# Nanobody substitutions against an archaeal CRM domain-containing protein

A lone phenylalanine, set in a loop beside a glutamate-rich helix, marks the site that this nanobody addresses on an archaeal CRM domain-containing protein. All structures, and all judgments of whether a change helps, harms or maintains binding, are computed rather than measured.

Target sequence: MMDKVVLGRLALDIPVSVQVGKNGISDALLKELGILLKKRKLIKVRLLRSFLGTSEKKETIEHLATVTQSQVVFARGNTFALYREKL

Starting nanobody: EVKLVESGGGLVQPGGSLRLSCAASGSGTYPIRMGWYRQTPGKQRDLVADIGLRGSTNYGDSVKGRFTISRDNTKNTVYLQMNSLKPEDTAVYYCYGRVSADNEYWGQGTQVTVSS

Here is the predicted structure of the unmutated complex.
Amino acid sequence: MMDKVVLGRLALDIPVSVQVGKNGISDALLKELGILLKKRKLIKVRLLRSFLGTSEKKETIEHLATVTQSQVVFARGNTFALYREKL
Amino acid sequence: EVKLVESGGGLVQPGGSLRLSCAASGSGTYPIRMGWYRQTPGKQRDLVADIGLRGSTNYGDSVKGRFTISRDNTKNTVYLQMNSLKPEDTAVYYCYGRVSADNEYWGQGTQVTVSS
């Protein structure tokens, strides 16, 4: 089990794998996140400007972590990383 | 496309209650904010209530304390419990859902009439 500090540092060096845009949060997005988390455990996500226009960023990040059964290990600006230890 | 399906409107006496429902169905999309606006003829739509993904709420001043908004994300549905209804609550109530910054959807509206 890696701790959050190590995972956050690893997340600095990986590319953004998923972007959330004008179509928002969908079943397709959640399925994509689940598949990527299963395969790679650690992924980086960006919330595009077309998605953001409100103060909903924190609520969105927490919600996505919850529904994908993952934890937030890095958050900076409009980019965050999710980590899933086990299914 | 997000479709918003409203239900629960109708005619009620002053002091009565109604419960509105609005489901974001057929799309597989989860609006980051859902709620209701209402409109009387010749006036602008006014916020009644809305609620975010994790339960943060806003209420219009005229309904605060009488109306309660809630959300069930597993059903992608928002509910408005309307208590202590007054004649001035008479309006068409429109469900809305904001998917992203400039991407929002509206229901077709449901009439609520509070009259003796």

Numbering is sequential along each chain and follows no antibody scheme. Each design modifies the incumbent, the best nanobody so far, and substituted positions always belong to the binder.

Design 1. Arg54Ile replaces a CDR2 arginine touching target Glu59, Glu62, His63 and Thr66, and Ser100Lys replaces a CDR3 serine touching target Lys22, Ser50 and Phe51. The model finds this design far less likely to bind. It cannot be placed reliably, so its contacts are unknown; losing the Glu62 salt bridge or crowding the Lys22 loop could each contribute.

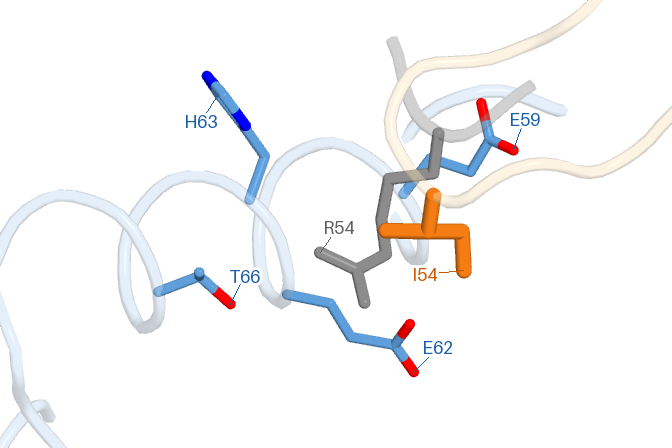
Arg54Ile beside target Glu59, Glu62, His63 and Thr66, with the old side chain gray, the new one orange and target residues blue. Each close-up shows one of several predicted models, with close polar atoms joined by dashes; the text counts only contacts that most of the models share.

Design 2. Thr29Ile alters a CDR1 residue that grazes target Asn23, Ile25 and Ser26, while Ala101Thr alters a CDR3 residue whose backbone pairs with target Ser50 and Phe51. The result is a better predicted binder and becomes the incumbent. Thr101 keeps that pairing and adds hydrogen bonds to the backbone of target Arg49, Phe51, Leu52 and Gly53. Its hydroxyl plausibly suits this loop, although Ile29 may share the credit.

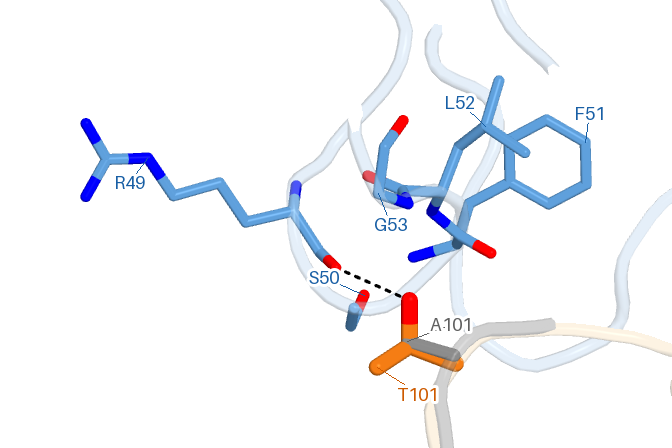
Ala101Thr with the target loop from Arg49 to Gly53.

Design 3. Ile29Thr restores threonine at the fringe of target Asn23, Ile25 and Ser26, and Gly55Lys replaces a glycine whose backbone hydrogen-bonds to target Glu59. The pair is inferior by the score. Thr29 remains peripheral, while Lys55 loses the bond and forms no salt bridge, which may explain the decline.

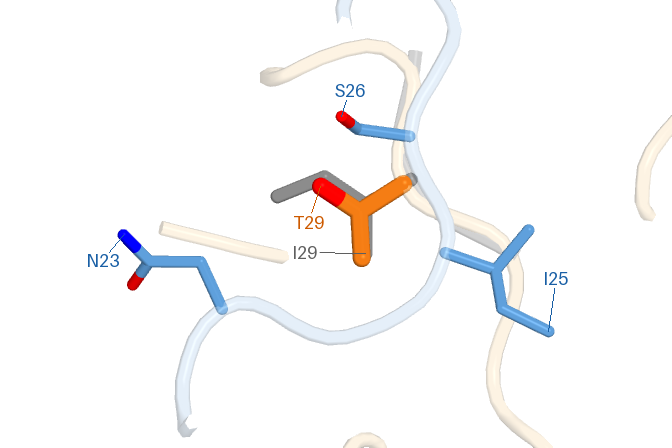
Ile29Thr near target Asn23, Ile25 and Ser26.

Design 4. Tyr30Arg removes a ring lying across target Ile25, Ser26 and Asp27; Arg54Leu removes the side chain bonded to target Glu62 and Thr66. Predicted binding is far poorer. Both positions retain their backbone bonds, but Arg30 contacts only Ile25, and Leu54 rests on the helix without polar side-chain links. Either loss could be responsible.

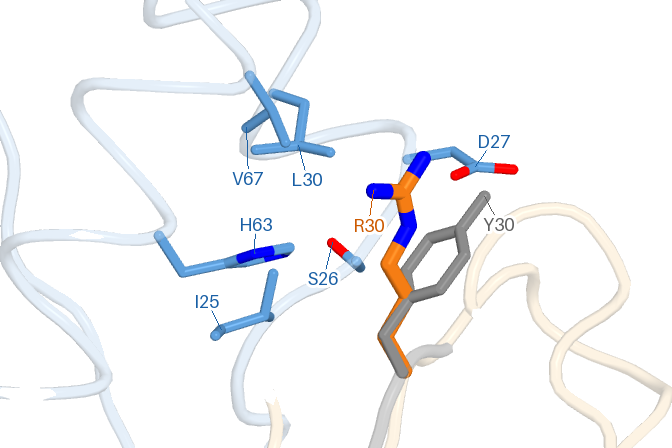
Tyr30Arg with target Ile25, Ser26, Asp27 and Leu30.

Design 5. Gly55Ser changes the glycine bonded to target Glu59, and Ser100Asn changes the serine bonded to the backbone of target Lys22 and Ser50. The score is about level, and the incumbent stays. Ser55 preserves its bond, whereas Asn100 releases Ser50. CDR2 gains some helix contacts and loses others, so the effects may offset.

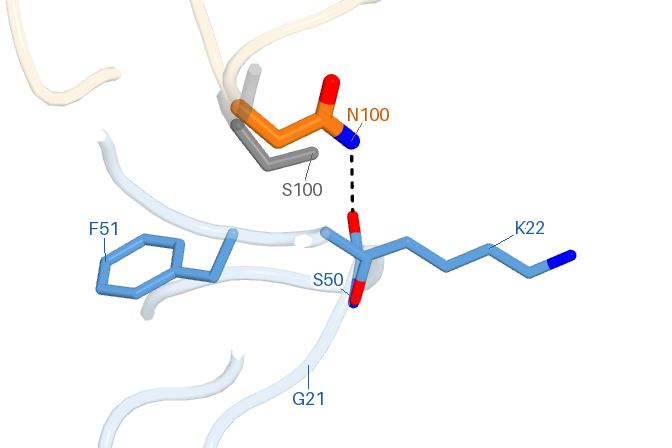
Ser100Asn among target Gly21, Lys22, Ser50 and Phe51.

Design 6. Ile29Phe and Gly52Arg enlarge residues that only brush the target, the former around Asn23 and Ser26 and the latter at Glu59. By the model, binding is less likely. Phe29 settles against Asn23 and Ser26, and Arg52 forms salt bridges with target Glu56 and Glu59. However, binder Gly55 and Ser56 lose their bonds to Glu59, suggesting that the new contacts displace more useful ones.

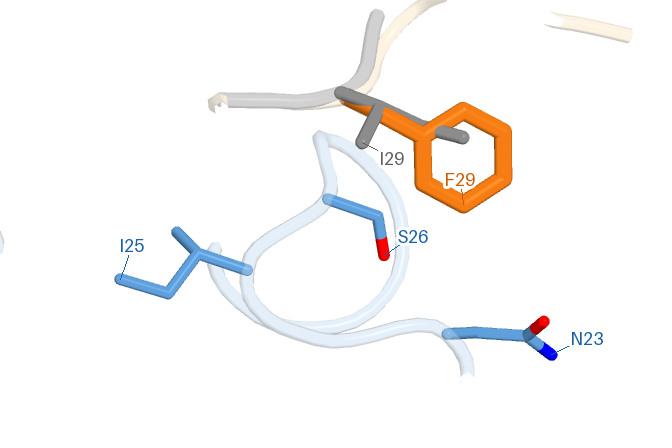
Ile29Phe near target Asn23, Ile25 and Ser26.

Design 7. Gly28Tyr adds a ring where the binder backbone pairs with target Asp27, and Tyr30Trp enlarges the ring covering target Ile25 through Asp27. This is a much poorer predicted binder. The local hydrogen bonds survive, and Tyr28 takes over the packing against Asp27, while binder Thr101 loses its backbone pairing with target Ser50. These modest shifts do not readily explain so large a drop.

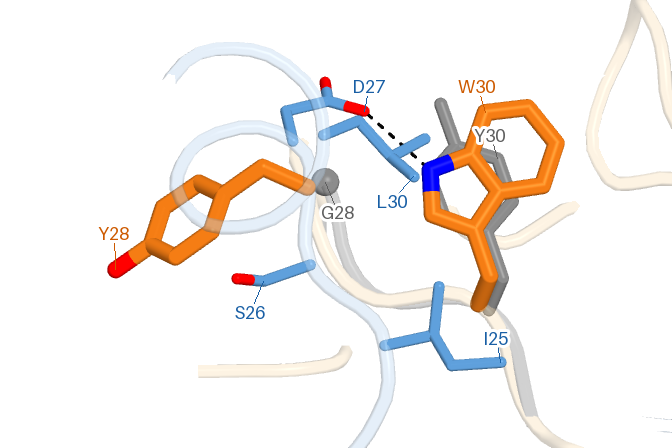
Gly28Tyr and Tyr30Trp with target Ile25, Ser26, Asp27 and Leu30.

Design 8. Tyr30Arg replaces the ring on target Ile25 through Asp27, and Thr101Ala removes the hydroxyl bonded to the target's Arg49 loop. By the score, the design is far inferior. Arg30 gains a salt bridge with Asp27 and reaches target Leu30, while Ala101 touches target Leu52. The charge pair apparently cannot make up for the lost aromatic packing and hydroxyl bonds together.

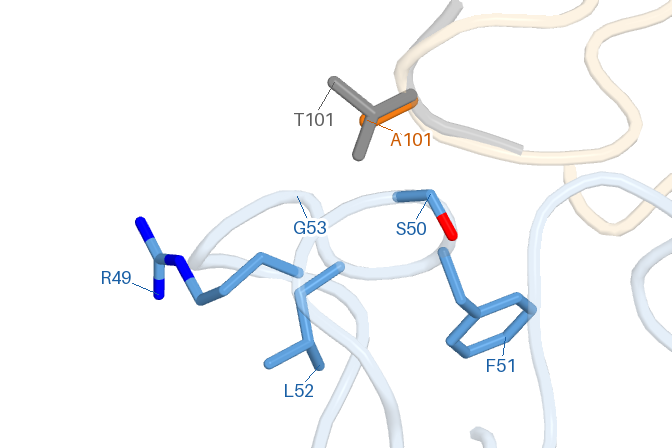
Thr101Ala with target Arg49 through Gly53.

Design 9. Arg54Thr shortens the residue spanning target Glu59 to Thr66, and Asn103Glu replaces an amide bonded to the backbone of target Lys22. The design is less likely to bind, by the model. Thr54 hydrogen-bonds to Glu59 but reaches neither Glu62 nor Thr66. Glu103 scarcely meets Lys22, perhaps because a carboxylate cannot donate a hydrogen bond as an amide does.

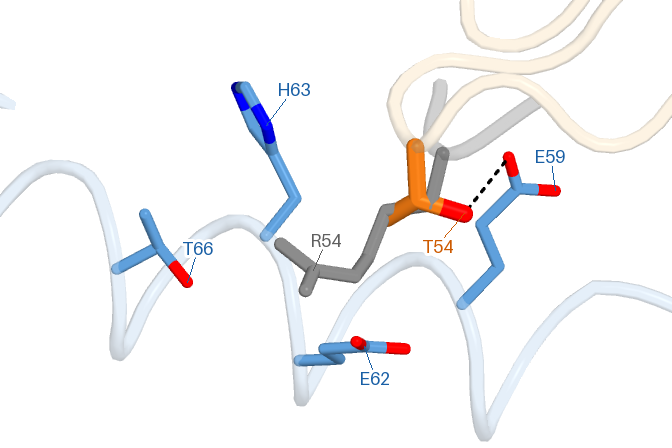
Arg54Thr beside target Glu59, Glu62, His63 and Thr66.

Design 10. Arg33Tyr replaces a salt-bridge partner of target Glu56, and Leu53Met replaces a leucine touching target Glu59 and His63. A far poorer predicted binder results, with no dependable pose. Lost charge complementarity is one possible cause, but it cannot be separated from the change at position 53.

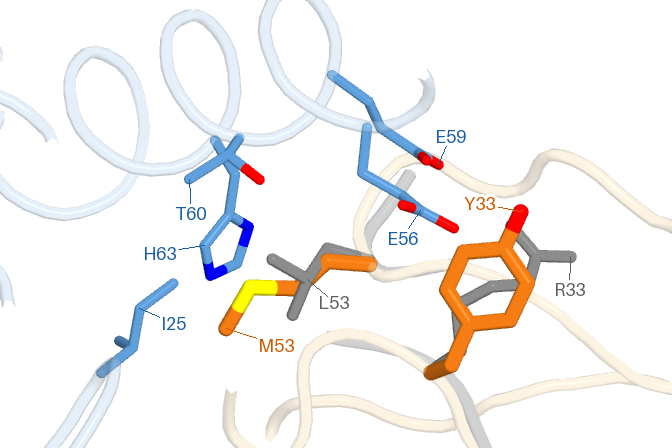
Arg33Tyr and Leu53Met laid onto the incumbent's pose, near target Glu56, Glu59, Thr60 and His63.

Design 11. Gly55Ser alters the glycine bonded to target Glu59, while Thr101Leu exchanges the hydroxyl engaging the target's Arg49 loop for a hydrocarbon. The combination is superior by the score and becomes the incumbent. Both positions keep their backbone bonds, and Leu101 leans on target Leu52. Binder Leu53 and Asn73 also gain contact with target Thr60 and His63, respectively. Added packing may outweigh the lost side-chain hydrogen bonds.

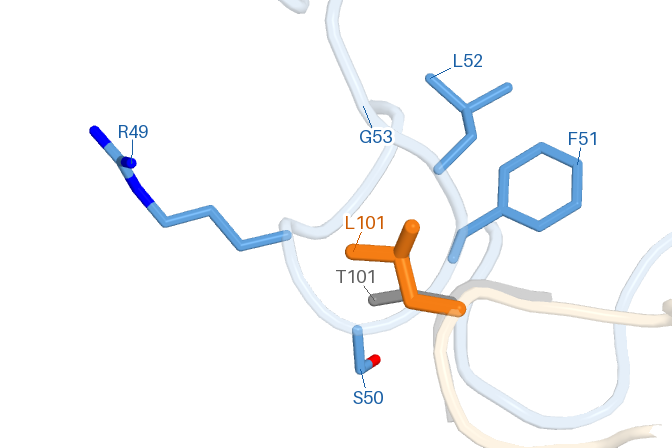
Thr101Leu with target Arg49 through Gly53.

Design 12. Val99Ile extends a residue resting on target Asn23, and Ser100Asn enlarges its neighbor against target Lys22 and Phe51. The model rates binding much less likely. Asn100 keeps the serine's contacts, but Ile99 leaves Asn23 and binder Asn103 loses its bond to Lys22. Adjacent enlargements may distort CDR3.

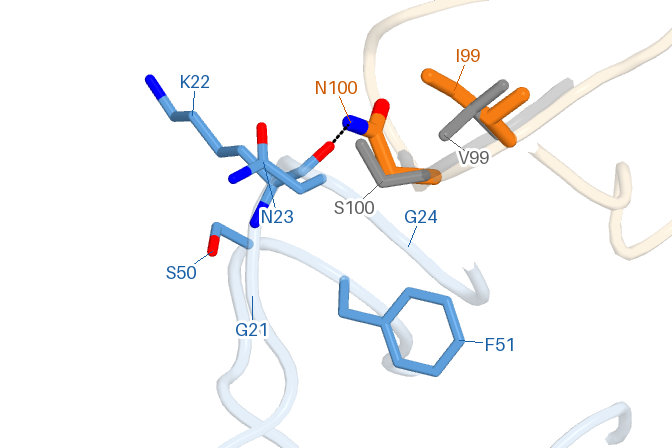
Val99Ile and Ser100Asn with target Lys22, Asn23, Ser50 and Phe51.

Design 13. Arg54Val shortens the arginine along target Glu59 to Thr66, and Val99Ile extends the valine on target Asn23. Predicted binding is essentially unchanged, so the incumbent remains. Val54 holds Glu59 through its backbone and touches target Glu62, while Ile99 stays on Asn23. The arginine side chain thus seems dispensable in this setting.

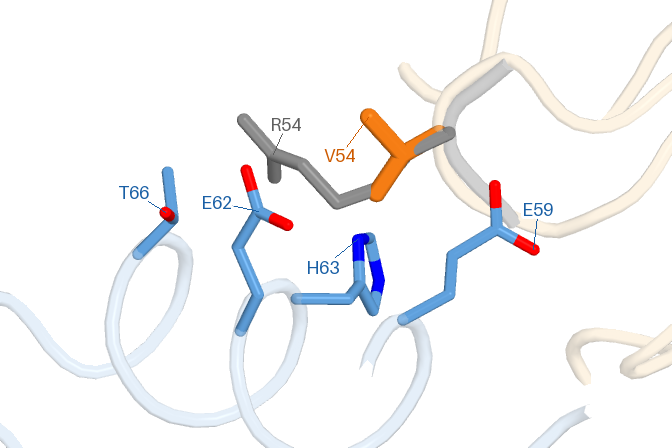
Arg54Val beside target Glu59, Glu62, His63 and Thr66.

Design 14. Ser56Tyr replaces a serine whose backbone bonds to target Glu59, and Leu101Thr replaces the leucine against target Leu52. This gives a poorer predicted binder. Tyr56 loses the bond, and Thr101 trades Leu52 packing for a hydrogen bond to the backbone of target Arg49. Either change may contribute.

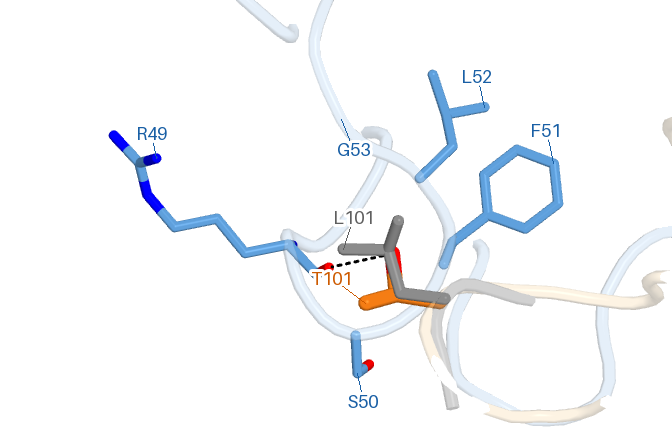
Leu101Thr with target Arg49 through Gly53.

Design 15. Arg54Val, at the contact with the target's Glu59 helix, is paired with Ser100Asn, at the contact with target Lys22 and Phe51. The design scores as far inferior. Both new residues keep most contacts, yet binder Val99, Leu101 and Asn103 lose their links to target Asn23, Ser50 and Lys22, respectively. Taken with designs 12 and 13, this suggests that Asn100 unsettles the Leu101 version of CDR3, although it is tolerated beside Thr101 in design 5.

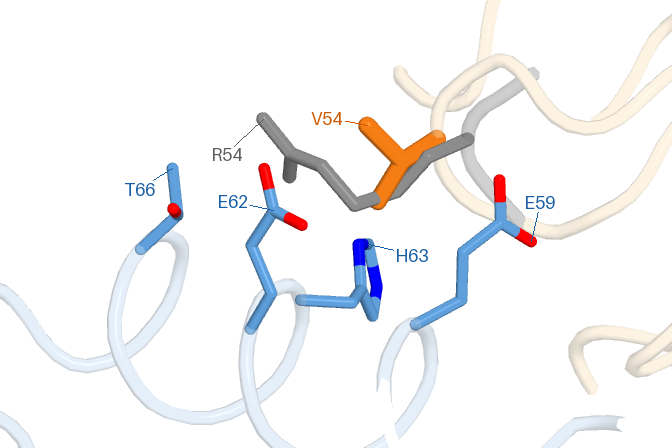
Arg54Val with target Glu59, Glu62, His63 and Thr66.

Design 16. Tyr30Thr removes the ring over target Ile25 through Asp27, and Leu53Asp replaces a leucine now nestled against target Ile25, Thr60 and His63. Binding is far less likely by the model, which finds no trustworthy pose. Lost aromatic surface and a carboxylate facing an acidic helix are both plausible causes.

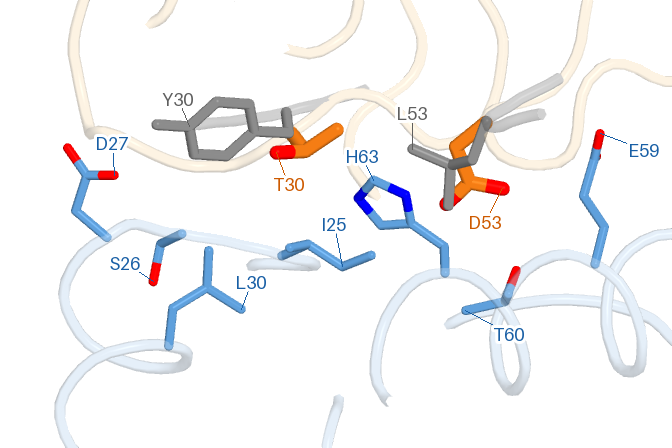
Tyr30Thr and Leu53Asp laid onto the incumbent's pose, near target Ile25, Asp27, Glu59, Thr60 and His63.

Design 17. Val99Ile changes the valine on target Asn23, and Leu101Asn changes the leucine touching target Ser50, Phe51 and Leu52. The design is a better predicted binder and takes over as incumbent. Ile99 only skims the target, whereas Asn101 retains the leucine's contacts and hydrogen-bonds to the backbone of target Arg49. The amide may unite the advantages of threonine and leucine, though its effect is not isolated.

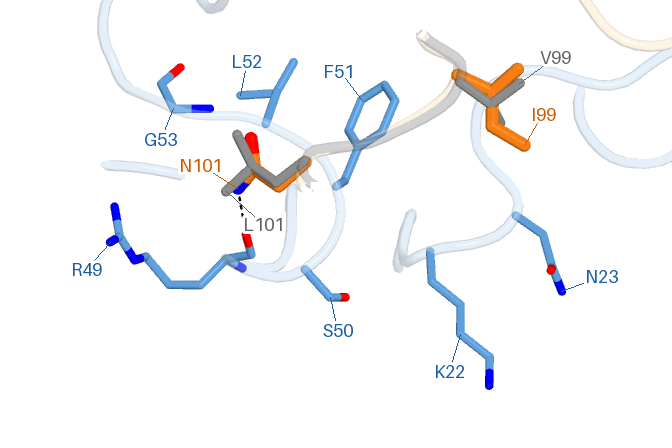
Val99Ile and Leu101Asn with target Lys22, Asn23 and Arg49 through Gly53.

Design 18. Tyr30Leu replaces the ring on target Ile25 through Asp27, and Arg98Phe removes a salt bridge to target Glu56. The variant is far inferior by the score, and its placement is uncertain. Neither new side chain can hydrogen-bond, which probably matters beside these acidic residues.

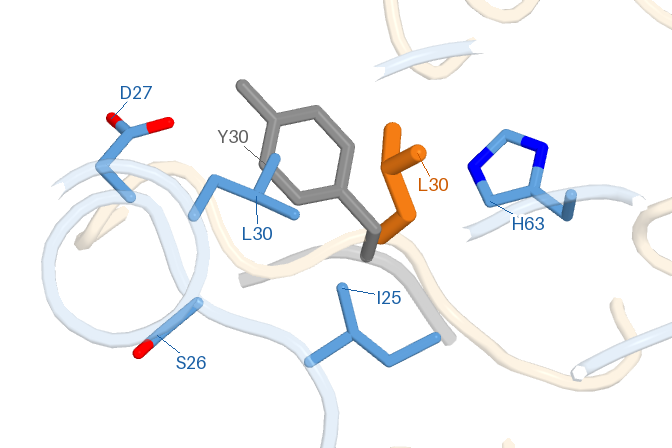
Tyr30Leu laid onto the incumbent's pose, near target Ile25, Ser26, Asp27 and Leu30.

Design 19. Tyr30Leu, again at target Ile25 through Asp27, accompanies Ser100Arg, at the serine against target Lys22 and Phe51. Predicted binding is much poorer, and no reliable complex emerges. Besides the missing ring, a long cationic side chain may fit badly beside Lys22, consistent with design 1.

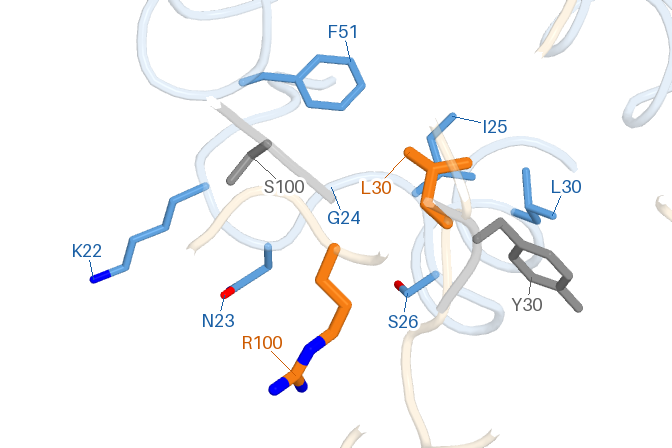
Tyr30Leu and Ser100Arg laid onto the incumbent's pose, near target Lys22, Ile25, Ser26 and Phe51.

Design 17 is the best overall and a far better predicted binder than the starting nanobody, from which it differs by Thr29Ile, Gly55Ser, Val99Ile and Ala101Asn.

Final nanobody: EVKLVESGGGLVQPGGSLRLSCAASGSGIYPIRMGWYRQTPGKQRDLVADIGLRSSTNYGDSVKGRFTISRDNTKNTVYLQMNSLKPEDTAVYYCYGRISNDNEYWGQGTQVTVSS

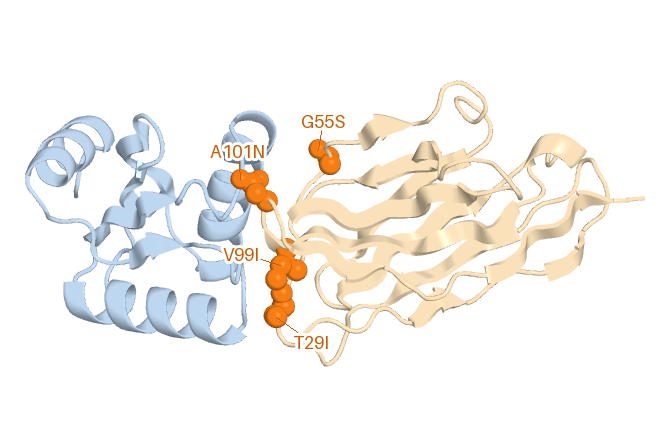
The final complex, with the target pale blue, the binder pale orange and side chains that differ from the start as orange spheres.

The predictions favor a binder that hydrogen-bonds to the backbone of the target's loops while packing against its acidic helix. Because substitutions come in pairs, individual preferences remain inferences. In CDR1, Gly28 and Tyr30 cover target Ile25 through Asp27, and every design replacing the tyrosine fares far worse. In CDR2, the favored arrangement is hydrophobic Leu53 against target Thr60 and His63, with small residues at 52, 55 and 56 that leave the backbone bonds to target Glu59 intact. Binder position 54 keeps arginine, although valine is tolerated in one pairing.

In CDR3, the predictions favor Arg98 opposite target Glu56, a small serine at 100 against target Lys22 and Phe51, and Asn103 bonded to the Lys22 backbone. Binder position 101 changes in every improvement and appears best served by a compact polar side chain that reaches the backbone of target Arg49 while touching Leu52. The predictions disfavor bulk at binder positions 28, 52, 55 and 56, acidic residues at 53 and 103, long cationic residues at 100, and aromatic replacements for Arg33 or Arg98. They also disfavor new salt bridges that cost existing packing or hydrogen bonds.